# Shaping a minibinder against an IS4-like transposase domain

The surface this binder covers, on a bacterial transposase IS4-like domain-containing protein, centres on a long helix near the C-terminus. Aromatic and aliphatic side chains line that helix, arginines sit toward its far end, and neighbouring strands, helices and a loop complete the site.

Target sequence: MKPREGWSTASRSLPRKRLFPSSSPITDIIKKDRGEIYYGHKICLTTGRSNLISDCLIVKGNPADSSLTVEMLDRHDQIYGRYPLKVALDGGFASKANLKAAKARQIKDVCFAKKRGLKEEDMCRSVWMYKKLRRFRAGIESSISWLKRCFGLWRCTWKSFESFKSYVWVSVVSANLFTLARGARMANA

Starting binder, 87 residues: MTEEQLIKFLEHQADRPSDPKKGDDDSAEEFIAIFLRHLNDDEDLDISEEEKKEIAKELRKFLKKNKVNNFKDIVKQALKVVLKVLS

Every structure and outcome here is computed, and none is measured. Each variant is compared with the running best, initially the starting binder.

## 1. P20Y

With P20Y, the binder is predicted to grip the target better. Binder Pro20, in the loop after helix 1, rests against target Glu162. The tyrosine instead lies against target Ile58, Lys165 and Trp169, hydrogen bonding to Arg75 and the backbone of Cys56 and Ile58. A ring with a polar tip seems well suited to this mix of hydrophobic surface and exposed strand backbone. The pose also shifts, and binder Gln13 gains hydrogen bonds to target Asn176 and the Ile53 backbone. This variant becomes the running best.

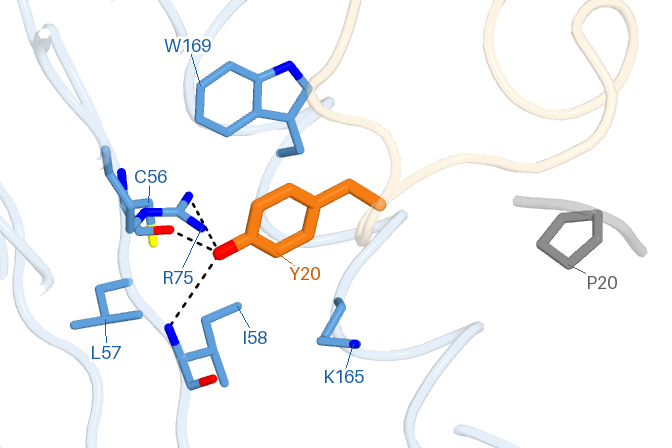
P20Y, with the old binder laid onto the new pose, shows the old side chain in gray, the new in orange, and target residues including Cys56, Ile58, Arg75 and Trp169 in blue. Only one of the repeated predictions is pictured each time, with dashes for its possible hydrogen bonds; the text goes by what most predictions agree on, which may be fewer bonds.

## 2. K8E+A78I

Engineered into the running best, K8E+A78I loosens predicted binding. Position 8, in binder helix 1, has no steady target contact as lysine or glutamate. In helix 4, Ile78 settles against target Leu177, which alanine only grazes. The pose shifts, however, and binder Leu10 and His12 lose target Leu180 and Tyr80, respectively. Either the added bulk or the charge reversal could be responsible, and neither is kept.

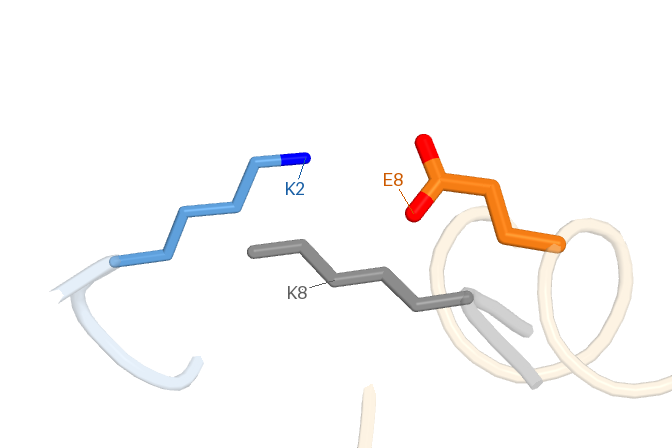
K8E is shown with target Lys2.

## 3. K22M

The model says K22M weakens the interface. Binder Lys22, a loop residue, touches target Ser166, and methionine extends that contact to Val170. Meanwhile, binder Pro17 loses target Trp169 and binder Phe31 loses target Leu177. The local hydrophobic gain apparently fails to cover the losses elsewhere, so lysine stays.

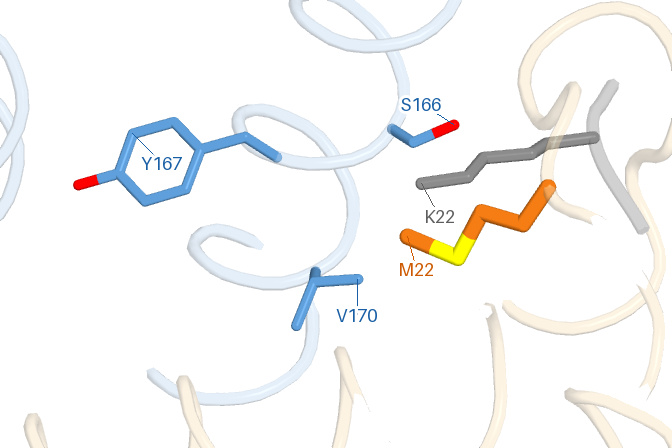
K22M is shown with target Ser166, Tyr167 and Val170.

## 4. Q13K

Honestly, the Q13K variant looks like a step backward in the prediction. From helix 1, binder Gln13 hydrogen bonds to target Tyr80, Asn176 and the Ile53 backbone, while its own backbone bonds to target Trp169. Lysine holds no steady contact, and the pose moves. An amide both donates and accepts hydrogen bonds, whereas lysine only donates and brings a charge, which probably makes it a poor fit here.

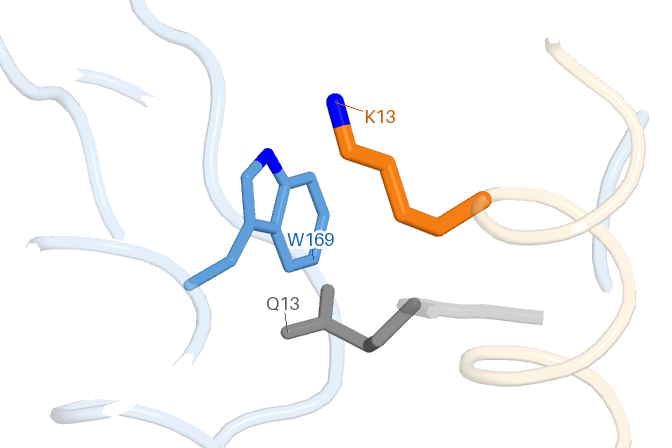
Q13K is shown with target Trp169, the old binder laid onto the new pose.

## 5. S87G

With S87G, the modelled grip on the target is worse. The binder's C-terminal residue only brushes target Asn188, as either serine or glycine. Next door, binder Leu86 loses target Ala181. Glycine may let the end of helix 4 fray, though the contacts at position 87 do not explain the result.

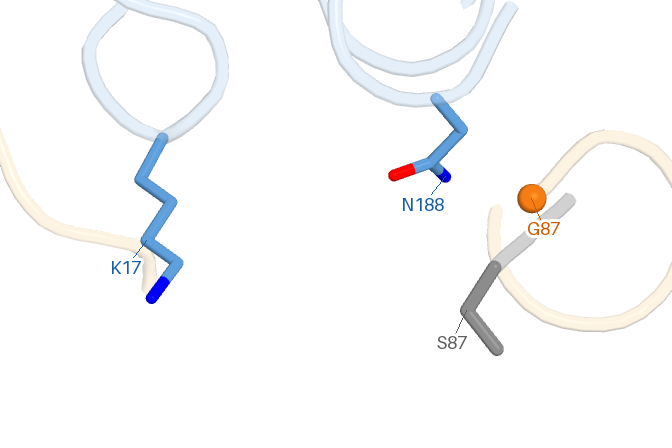
S87G is shown with target Lys17 and Asn188.

## 6. S27I+L83Q

Built into the running best, S27I+L83Q is predicted to loosen binding. Position 27, in binder helix 2, skims target Ser166 and Val170 before and after, so isoleucine adds little packing. In helix 4, Gln83 gives up leucine's light touch on target Ala184. Binder Pro17, Tyr20 and Phe31 also lose contacts, but the cost cannot be assigned to either swap.

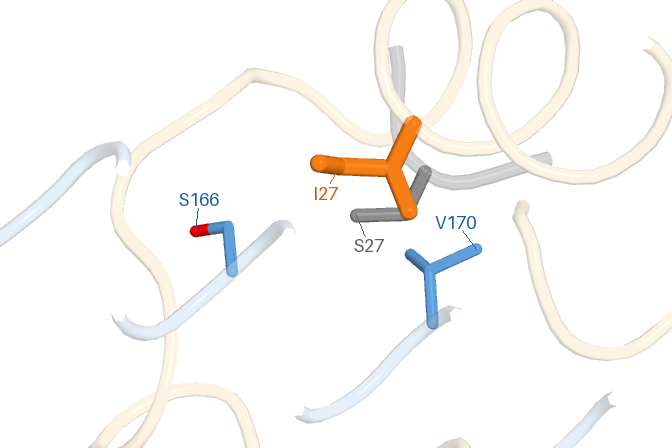
S27I is shown with target Ser166 and Val170.

## 7. E51D

According to the model, E51D weakens the interface. Binder Glu51, in helix 3, forms a salt bridge with target Arg185, and aspartate keeps it. Aspartate's shorter reach and lower helix propensity may matter, as may binder Arg16 moving near the like charge of target Arg75. The local contact alone offers no explanation.

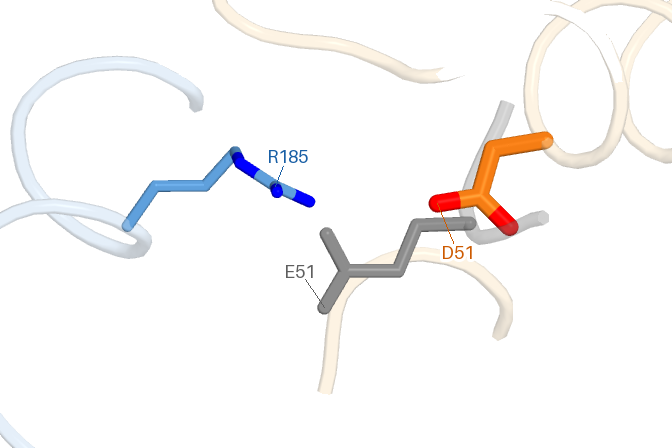
E51D is shown with target Arg185.

## 8. H12Y

As modelled, H12Y looks like a step backward. Binder His12, in helix 1, nestles against target Ile79 and Tyr80 and hydrogen bonds to the Ile79 backbone. Tyrosine retains only the packing against Ile79. Its hydroxyl lies farther out than histidine's ring nitrogens, probably too far to make the same bond.

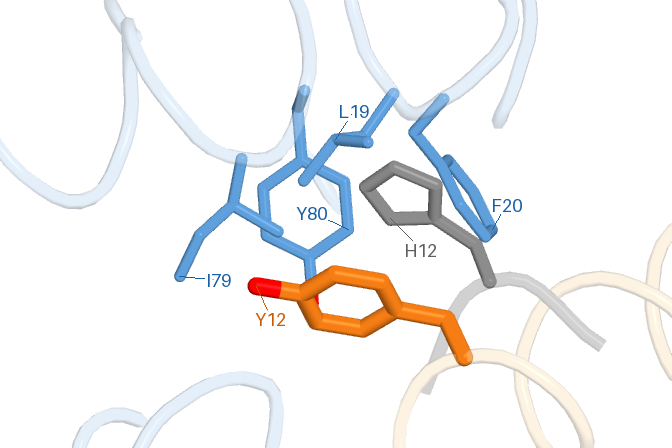
H12Y is shown with target Leu19, Phe20, Ile79 and Tyr80.

## 9. F9M

With F9M, the binder is expected to hold the target less well. Binder Phe9, also in helix 1, sits among target Ile26, Leu52 and Tyr80, spanning a loop, a strand and a helix. Methionine keeps only Tyr80, and the pose shifts. Hydrophobicity alone seems insufficient here, since a slim, flexible chain covers less of the patch than a flat ring.

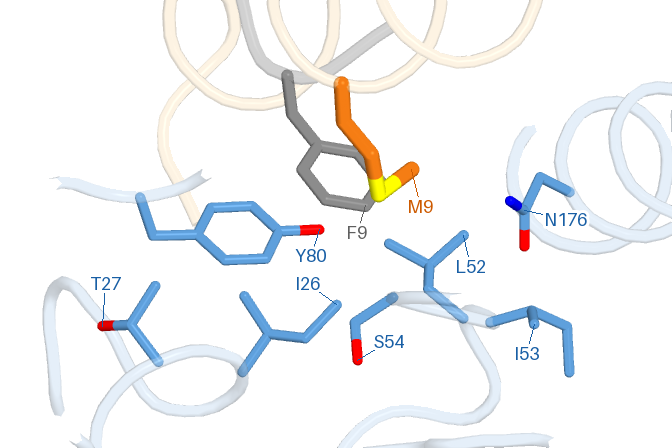
F9M is shown with target residues including Ile26, Leu52, Ser54 and Tyr80.

## 10. Q13M+E30I

Engineered into the running best, Q13M+E30I greatly loosens predicted binding. Binder Met13 touches target Ser54 and Trp169 but makes none of glutamine's hydrogen bonds. In helix 2, Ile30 leans on target Tyr167, which glutamate hardly reaches. The pose shifts, and binder Tyr20 loses target Trp169. The missing polar network is a plausible cause, consistent with Q13K, although E30I may contribute.

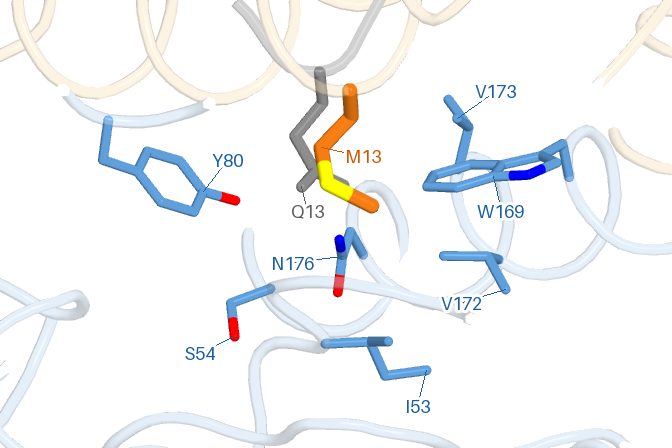
Q13M is shown with target residues including Ile53, Ser54, Tyr80, Trp169 and Asn176.

## 11. R16Y+L83V

The model says R16Y+L83V weakens the interface severely. In the loop after helix 1, binder Arg16 lies against target Trp169, whereas tyrosine contacts target Ile79 instead. Binder Val83 loses leucine's faint contact with target Ala184. Arginine pairs well with aromatic rings, so leaving the tryptophan may hurt, but these modest changes do not fully explain so large a drop or separate the swaps.

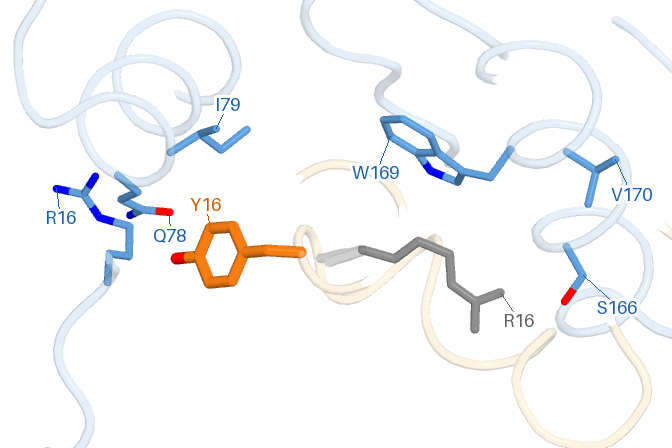
Binder swap R16Y is shown with target residues including Gln78, Ile79 and Trp169.

## 12. H38F

Frankly, H38F looks like a large step backward in the model. Binder His38, in helix 2, contacts target Cys150, Phe151 and Phe178. Phenylalanine keeps these and adds Trp146 and Ala175, yet binder Pro17 and Tyr20 lose target Trp169 and Lys165, respectively. Perhaps the larger, nonpolar ring disturbs how the binder sits. The running best still carries only P20Y.

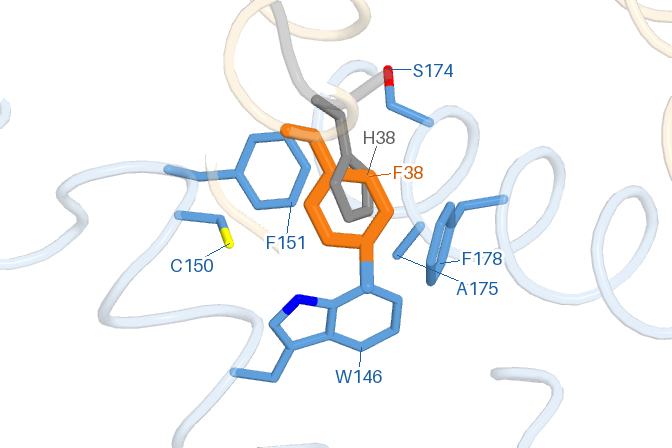
H38F is shown with target residues including Trp146, Cys150, Phe151 and Phe178.

## 13. D42L+V82L

With D42L+V82L, the predicted grip improves. In the loop after helix 2, binder Leu42 gives up aspartate's salt bridge to target Arg182 but stays against Phe178, a natural partner for an aliphatic side chain. In helix 4, Leu82 keeps valine's contact with target Ala181 and also reaches Leu177. Better hydrophobic coverage of the long helix is a likely reason, though neither swap can be credited alone. Both join P20Y in the running best.

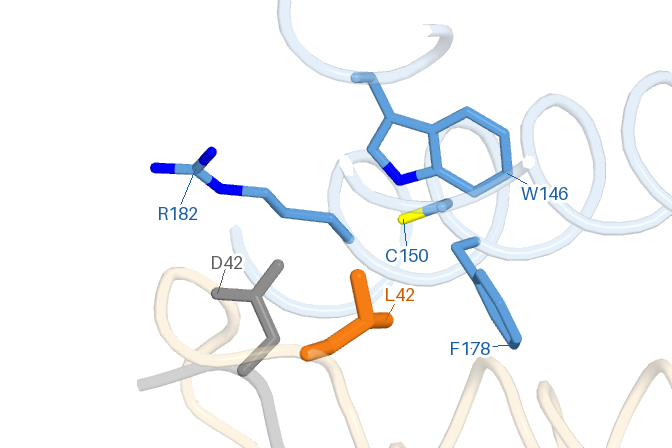
D42L is shown with target Trp146, Cys150, Phe178 and Arg182.

## 14. H38F+K57R

Added to the new running best, H38F+K57R sharply loosens computed binding. Binder His38 now hydrogen bonds to target Ser171 while touching Trp146, Cys150, Tyr167 and Phe178. Phenylalanine picks up target Ser174 but loses that bond, along with Trp146 and Tyr167, and the pose shifts. Position 57, in binder helix 3, has no steady target contact either way. Since H38F alone also fares badly, it is the likelier culprit.

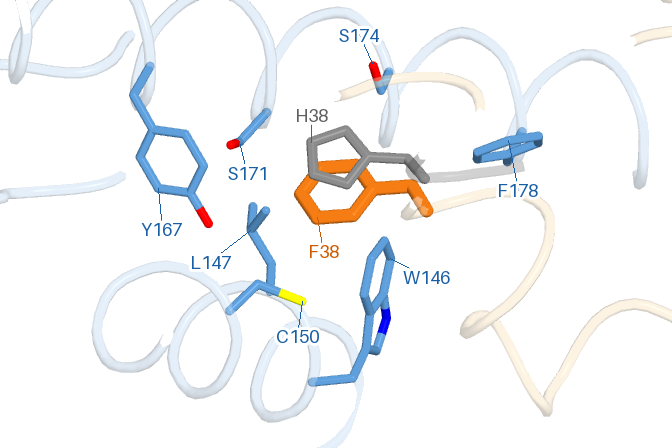
H38F is shown with target residues including Trp146, Tyr167, Ser171 and Phe178.

## 15. F9Y+Q13F

The model says F9Y+Q13F weakens the interface. Binder Tyr9 keeps most of phenylalanine's contacts, losing target Thr27 and gaining a hydrogen bond to the Ile53 backbone. Binder Phe13 spreads across target Ile53, Ser54, Asp55, Trp169, Val172 and Val173, but forfeits glutamine's hydrogen bonds. Broad packing seems a poor substitute for that network, though the share due to Tyr9 is unknown. Neither swap is kept.

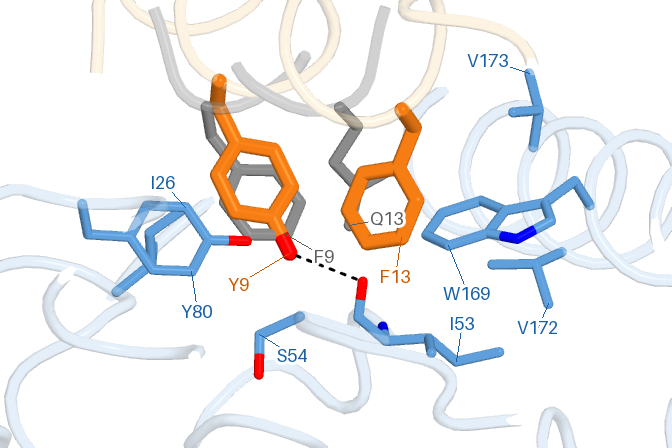
F9Y+Q13F is shown with target residues including Ile26, Ile53, Tyr80 and Trp169.

## The best design

The overall best carries P20Y+D42L+V82L. It is predicted to bind far better than the starting binder, and its interface is modelled with confidence.

Final sequence: MTEEQLIKFLEHQADRPSDYKKGDDDSAEEFIAIFLRHLNDLEDLDISEEEKKEIAKELRKFLKKNKVNNFKDIVKQALKVLLKVLS

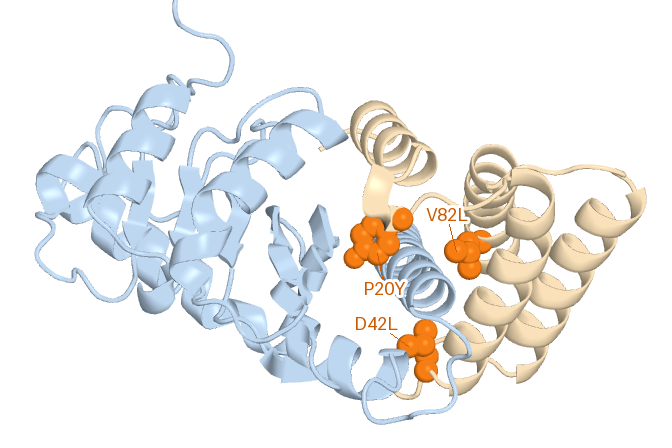
The whole final complex shows the target in pale blue and the binder in pale orange, with the side chains from P20Y+D42L+V82L as orange spheres.

## What this target wants

Around the target's strands, the predictions favor precise hydrogen bonds flanked by rings. Binder Gln13 supplies an amide to target Ile53, Tyr80 and Asn176, while binder His12 and Tyr20 combine packing with bonds to the target backbone. Binder Phe9 covers the adjoining hydrophobic patch, and binder Arg16 lies against target Trp169.

Along the long helix, they favor hydrophobic side chains, including binder Phe35 and the jointly introduced Leu42 and Leu82, over target Leu177, Phe178 and Ala181. Binder position 38 is an exception, doing much better as a compact, polar histidine than as phenylalanine. Opposite target Arg185, binder position 51 does better as glutamate than as aspartate.

The predictions argue against trading hydrogen bonding side chains at 12, 13 or 38 for bulk, removing the ring at 9, or assuming that extra hydrophobic contact must help, since a local gain often comes with losses elsewhere on this interface.